Q: What surface does this nanobody cover on its target, a putative TetR family transcriptional regulator from Gammaproteobacteria?

The target is: MRDAEQTRQKILEISADEIHKHGFTATSLSAILQRCKVSKGALYHHFPNKMELGYAVFEEIYTPMFLALWQPAVEVDDPIAGLSEFFKLMSTESSCEEVVCGCPLNNLCQEMSAIDEGFRLRILNMQQQLNQLIAINLQRVSAQLRPDIDFSQVAYFIVASFHGSSSLSKSSQNKELFSKVINELCQYIANLRNG

The starting nanobody is: QVQLVESGGGLVQPGGRLRLSCAASGFPFVFLKMQWYRQSPGTERELVAAIGRGPGVTDYGDSVKGRFTISRDNAKTTVYLEMNSLKPEDTATYYCSADTFFFEYWGRGTQVTVSS

Predicted starting complex, target first:
Amino acid sequence: MRDAEQTRQKILEISADEIHKHGFTATSLSAILQRCKVSKGALYHHFPNKMELGYAVFEEIYTPMFLALWQPAVEVDDPIAGLSEFFKLMSTESSCEEVVCGCPLNNLCQEMSAIDEGFRLRILNMQQQLNQLIAINLQRVSAQLRPDIDFSQVAYFIVASFHGSSSLSKSSQNKELFSKVINELCQYIANLRNG
Amino acid sequence: QVQLVESGGGLVQPGGRLRLSCAASGFPFVFLKMQWYRQSPGTERELVAAIGRGPGVTDYGDSVKGRFTISRDNAKTTVYLEMNSLKPEDTATYYCSADTFFFEYWGRGTQVTVSS
Repeated sequence: MRDAEQTRQKILEISADEIHKHGFTATSLSAILQRCKVSKGALYHHFPNKMELGYAVFEEIYTPMFLALWQPAVEVDDPIAGLSEFFKLMSTESSCEEVVCGCPLNNLCQEMSAIDEGFRLRILNMQQQLNQLIAINLQRVSAQLRPDIDFSQVAYFIVASFHGSSSLSKSSQNKELFSKVINELCQYIANLRNG
Repeated sequence: QVQLVESGGGLVQPGGRLRLSCAASGFPFVFLKMQWYRQSPGTERELVAAIGRGPGVTDYGDSVKGRFTISRDNAKTTVYLEMNSLKPEDTATYYCSADTFFFEYWGRGTQVTVSS
């Protein structure tokens, strides 16, 4: 990896951590520069301003990682079982950082959607990508599911329930309330099966 | 999902060196923050070294700074811990872990024993 690309990736990773911990608005460019040990000129060479840095973090770090997290849960022979196992793991195996700081995507959705059009559109696009990922894989096994399921609507419900549960984890600083909602979500998902 | 397999542990004399490896699978490696922890019987697990998703983002426990080096090879989906100037105090089970913002995954560990 070349020096310029290494510097850019370092800025992105450190910025992703700072934004996750503090939120976008409260994240300081000077704190990022200090942690990266790069000059102001080097940062501005890659990112003309804080907003462009935030968009890059969202598009290049958060979105692809979030989609990669969900992909193996649904791209399996039985996505109903896959989703249930994924949510059970979220209840028991989540990182300390996720419990304390919450879901970085949900956090930005709540902070920035009413404030910045650039973030709003990027967040909506990510939500649509995740919806399609879940819906397509549920539809792939539709013969095993109840008739007349609107797969896009179900996918939005699943994601909304997860985000709400993540908000409960953040406010309570533990997974107890998260797990209660996830238990109901897993029951809902199981009830998609015919029979 | 993520599977982590450590190797390279063993018995070594004080002042010796070892290289630990941790092979990762089940998630795109470029998105994993990778870490080495260690634990001796009767103690809490402690961070030894961490490496971020990007190059040059490393951190080390105070007791190993200057002696241990963490690195990653994205093509081999493997993280390494190069251990030099080993001391009896470094005797422990060494665990690889991976972090995705959402999940923290752990390997089964590999034993390092430093004794004459």

A: A mostly helical face, with acidic side chains beside a hydrophobic patch. All structures and binding changes here come from a model's assessment of each predicted interface, not from measurement. Numbering is sequential along each chain rather than by an antibody scheme.

Q: Each variant edits the reference, the best binder so far. What about phenylalanine 31 to tyrosine, arginine 53 to lysine, glycine 54 to glutamate and valine 57 to proline?

A: Binder Phe31 rests on target Pro64, Met65 and Ala68. The others surround target Glu13, which Arg53 salt-bridges. Predicted affinity decreases sharply, and no reliable pose emerges. Added acid near Glu13 may contribute, but no edit is isolated.

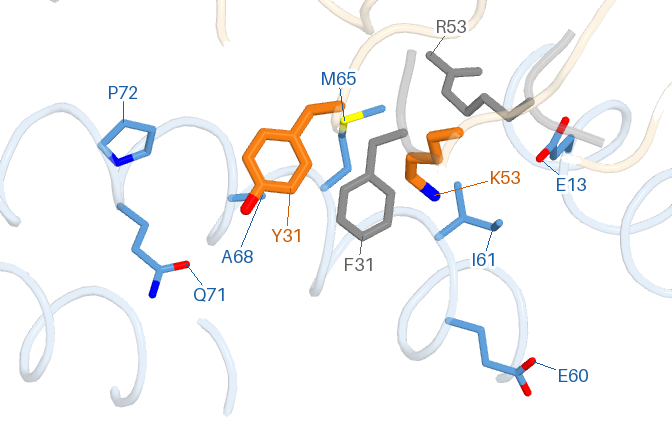
Phenylalanine 31 to tyrosine and arginine 53 to lysine, old side chains gray and new orange, with target residues including Glu13 and Met65 in blue. Dashes in these pictures mark polar contacts in a single prediction; the discussion ignores those that don't recur across predictions.

Q: And phenylalanine 101 to tyrosine?

A: This CDR3 ring touches target His20, Tyr62, Met65 and Pro104. Predicted affinity is about unchanged, so the reference stays. Tyrosine gains a hydrogen bond to target Asp17 but loses the backbone bond to Ser95, perhaps an even trade.

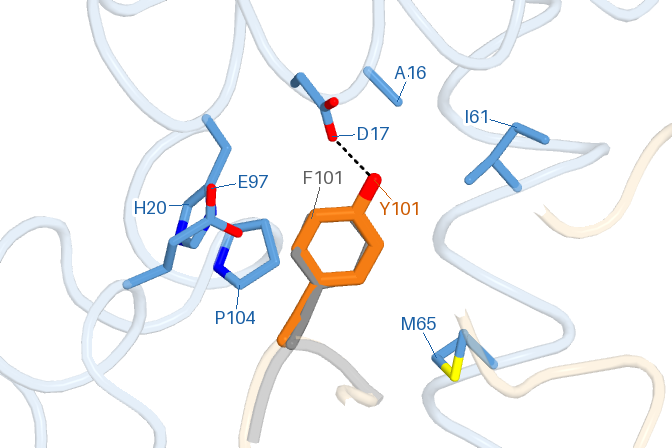
Phenylalanine 101 to tyrosine, near target Asp17, His20 and Met65.

Q: What about phenylalanine 31 to alanine, proline 55 to threonine, phenylalanine 102 to tyrosine and phenylalanine 103 to proline?

A: Phe31 lies against target Met65, Pro55 against Gln6, and both CDR3 rings against Leu69 and Met90. The calculation strongly disfavors this variant and cannot place it reliably. Lost hydrophobic packing is a plausible cause.

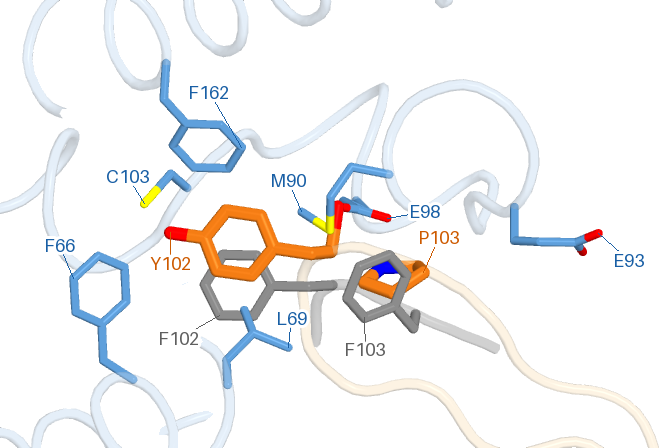
Phenylalanine 102 to tyrosine and phenylalanine 103 to proline, near target Leu69 and Met90.

Q: And phenylalanine 31 to tyrosine, proline 55 to glycine, glycine 56 to tyrosine and phenylalanine 101 to tyrosine?

A: Both phenylalanines touch target Met65, Pro55 meets Gln6, and Gly56 grazes Lys10. The modelled interface improves, making this the reference. Tyr56 lies along target Gln6, Gln9, Lys10 and Glu13, with a backbone hydrogen bond to Glu13. That may outweigh the salt bridges lost by binder Lys33 and Arg53, though the edits are not separated here.

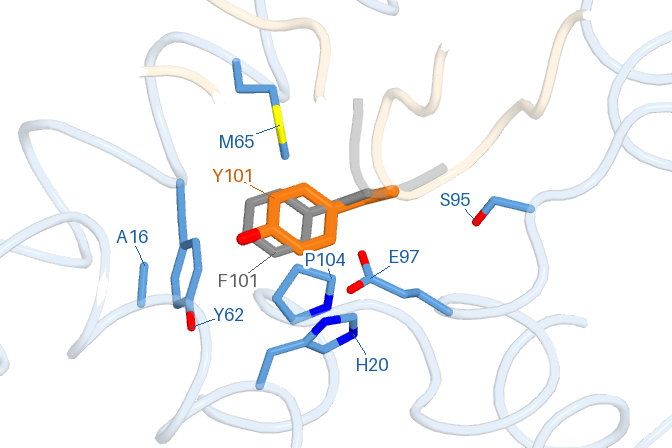
Phenylalanine 101 to tyrosine, near target His20, Met65 and Pro104.

Q: What does glycine 52 to lysine do?

A: Gly52, in CDR2, hardly reaches target Glu13. The variant is predicted to bind more tightly and becomes the reference. Lys52 forms salt bridges with target Asp17 and Glu97, so its positive charge probably suits the space between these acids.

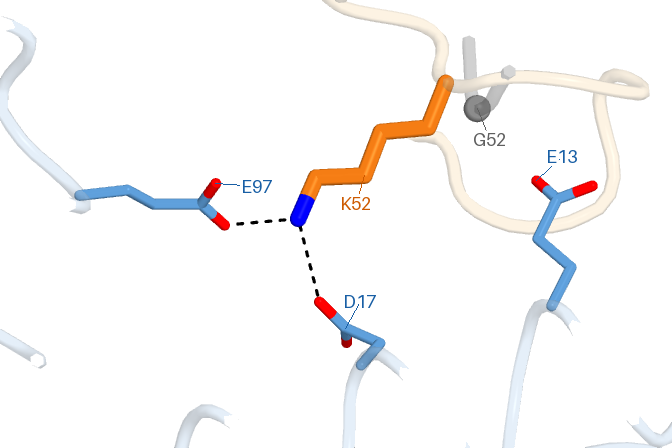
Glycine 52 to lysine, near target Glu13, Asp17 and Glu97.

Q: And reverting tyrosine 101 to phenylalanine?

A: Tyr101 contacts target His20, Met65 and Pro104 and hydrogen-bonds to the backbone of Gly102 and Cys103. Predicted affinity holds roughly steady, and the reference keeps tyrosine. Phenylalanine loses those bonds but retains most packing and adds target Phe66, suggesting the ring matters more than the hydroxyl.

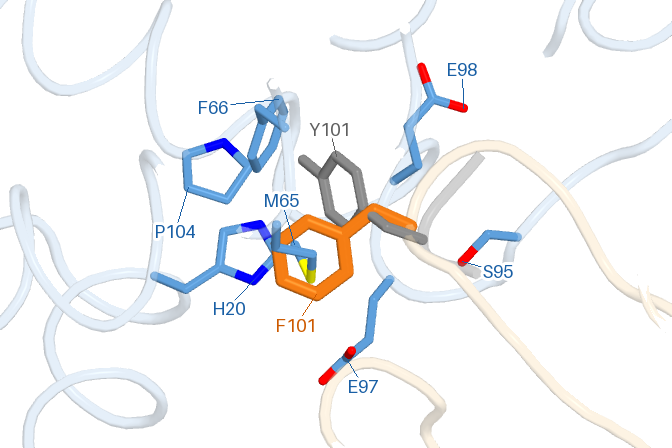
Tyrosine 101 to phenylalanine, near target His20, Met65 and Phe66.

Q: How about glycine 55 to isoleucine?

A: Gly55 only brushes target Glu13. The variant is predicted to bind more weakly. Ile55 gains a backbone hydrogen bond to Glu13, but binder Gly54 loses its own, and Tyr56 leaves target Ile14. The branched side chain may rearrange the loop.

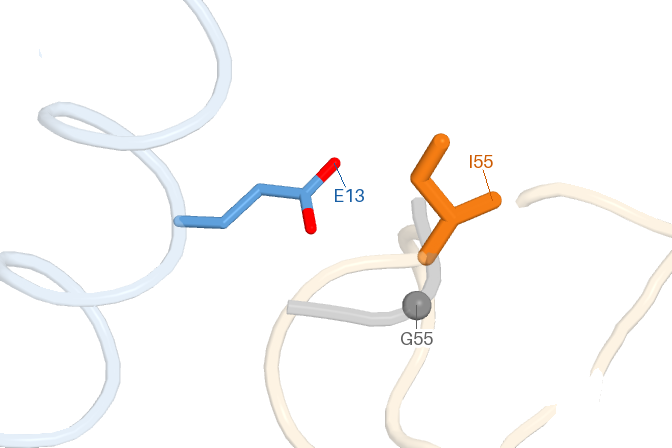
Glycine 55 to isoleucine, beside target Glu13.

Q: What of tyrosine 31 to glycine, glycine 54 to aspartate, tyrosine 101 to tryptophan and glutamate 104 to methionine?

A: Both tyrosines touch target Met65, Gly54 bonds to Glu13, and Glu104 skims Glu93 and Ser94. The modelled interface deteriorates greatly, and the pose shifts. Asp54 pairs with target Arg35 and Trp101 reaches Asp17, while binder Lys52 loses its Asp17 bridge and CDR1 leaves target Ala68. The new contacts apparently cannot replace the old.

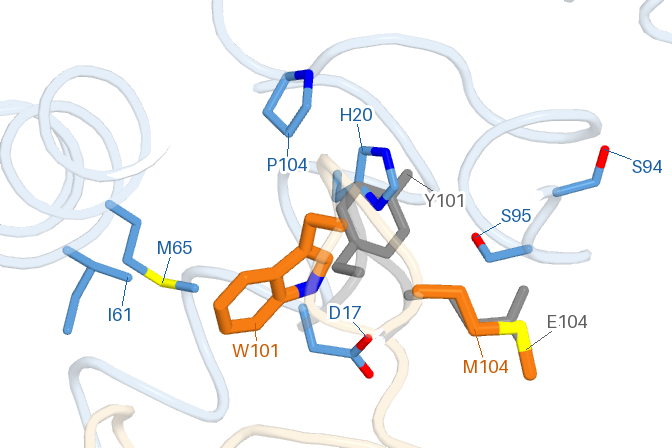
Tyrosine 101 to tryptophan and glutamate 104 to methionine, near target Asp17 and Ser94, with the old binder laid onto the new pose.

Q: And glycine 55 to aspartate?

A: Gly55 again starts at the edge of target Glu13. Predicted affinity decreases steeply. Aspartate adds no real contact, and binder Tyr56 and Val57 lose their backbone bonds to Glu13. Since isoleucine also costs, the loop probably needs glycine's flexibility, with charge repulsion an added penalty here.

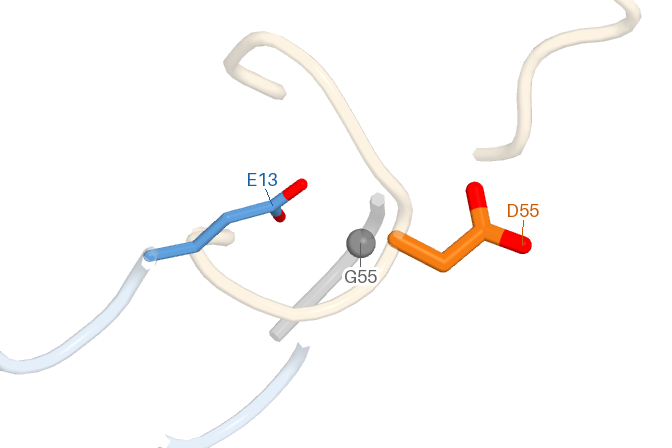
Glycine 55 to aspartate, beside target Glu13.

Q: What happens with tyrosine 56 to glycine?

A: Tyr56 covers target Gln9, Lys10, Glu13 and Ile14 and hydrogen-bonds to the Gln6 backbone. The variant is predicted to bind far more weakly, with no dependable pose. This single edit suggests the ring anchors CDR2 on that helix.

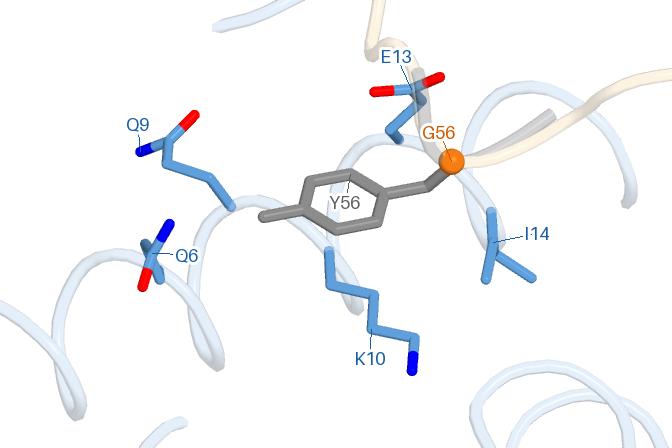
Tyrosine 56 to glycine, laid onto the earlier design's pose, near target Gln9, Lys10 and Ile14.

Q: And glycine 54 to serine, tyrosine 56 to serine, tyrosine 101 to phenylalanine and glutamate 104 to arginine?

A: Gly54 and Tyr56 hold target Glu13, Tyr101 meets Pro104, and Glu104 lies near Ser94. The calculation heavily disfavors the combination and leaves its placement uncertain. Losing the Tyr56 ring could suffice, though the other edits may contribute.

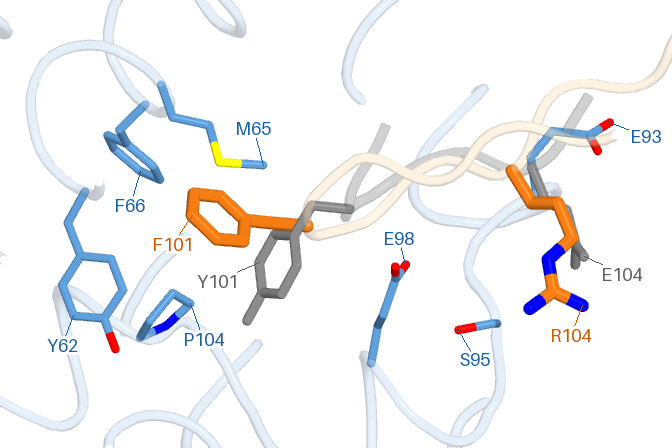
Tyrosine 101 to phenylalanine and glutamate 104 to arginine, near target Met65, Glu93 and Ser95.

Q: What about arginine 53 to serine, tyrosine 56 to leucine, tyrosine 101 to leucine and phenylalanine 103 to threonine?

A: Arg53 leans on target Glu13 and Ile61, Tyr56 on the Glu13 helix, Tyr101 on His20 and Met65, and Phe103 on Phe86, Leu89 and Met90. The modelled interface deteriorates severely. Leu56 keeps only target Gln9 and Lys10, Leu101 loses His20 and Met65, and Thr103 loses Phe86 and Met90. Smaller side chains seem to leave these surfaces uncovered.

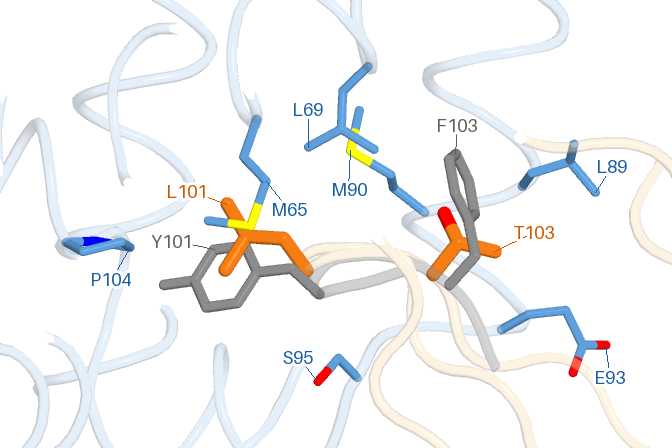
Tyrosine 101 to leucine and phenylalanine 103 to threonine, near target Leu69, Leu89 and Pro104.

Q: How does glycine 54 to proline fare?

A: Gly54's backbone hydrogen-bonds to target Glu13. Predicted affinity decreases greatly, with no trustworthy pose to inspect. Proline lacks an amide hydrogen and restricts the backbone, either of which could disrupt this turn.

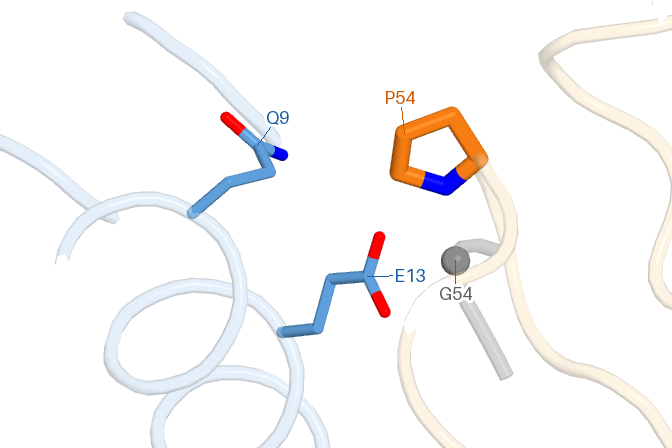
Glycine 54 to proline, near target Gln9 and Glu13.

Q: And tyrosine 31 to methionine, glycine 54 to valine, tyrosine 56 to glycine and tyrosine 101 to phenylalanine?

A: Tyr31 and Tyr101 share target Met65, while Gly54 and Tyr56 engage Glu13. This variant is predicted to bind much more weakly, and its pose is unresolved. Removing Tyr56 is already very costly alone, so little follows about the other edits.

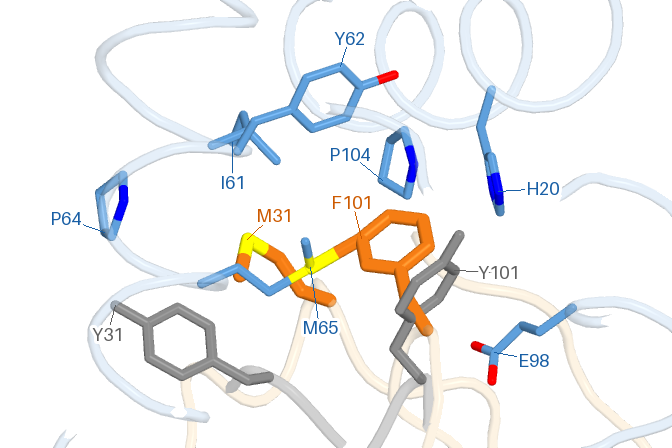
Tyrosine 101 to phenylalanine and tyrosine 31 to methionine, near target His20, Pro64 and Met65.

Q: What about threonine 100 to valine?

A: Thr100 makes only glancing contact with target Leu69. Predicted affinity increases, and this becomes the reference. Val100 settles against target Met65 and Leu69, and the neighboring binder rings adjust their contacts. Replacing a hydroxyl with a methyl probably suits this nonpolar patch.

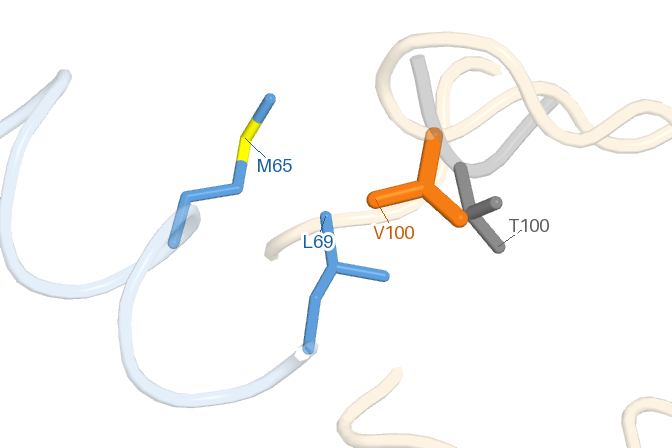
Threonine 100 to valine, near target Met65 and Leu69.

Q: Which design comes out best overall?

A: That one, which the calculation favors far above the start. It carries Tyr31, Lys52, Gly55, Tyr56, Val100 and Tyr101.

Its sequence is: QVQLVESGGGLVQPGGRLRLSCAASGFPFVYLKMQWYRQSPGTERELVAAIKRGGYVTDYGDSVKGRFTISRDNAKTTVYLEMNSLKPEDTATYYCSADVYFFEYWGRGTQVTVSS

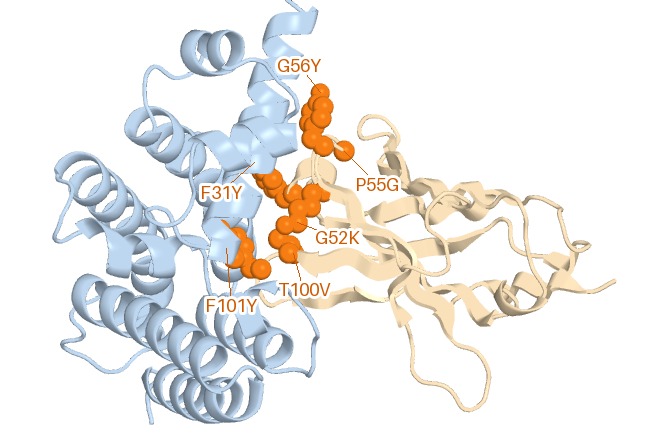
The final complex, target pale blue and binder pale orange, with side chains that differ from the start as orange spheres.

Q: So what does this target want from a binder?

A: In CDR2, the predictions favor tyrosine at 56 along the target's Glu13 helix, lysine at 52 between target Asp17 and Glu97, and glycines at 54 and 55. In CDR3, they favor nonpolar valine at 100 and accept either phenylalanine or tyrosine at 101. Binder rings at 27, 31, 102 and 103 cover hydrophobic surface, although none is tested alone. The predictions argue against removing the ring at 56, putting proline at 54, adding bulk or negative charge at 55, or shrinking several aromatic side chains together.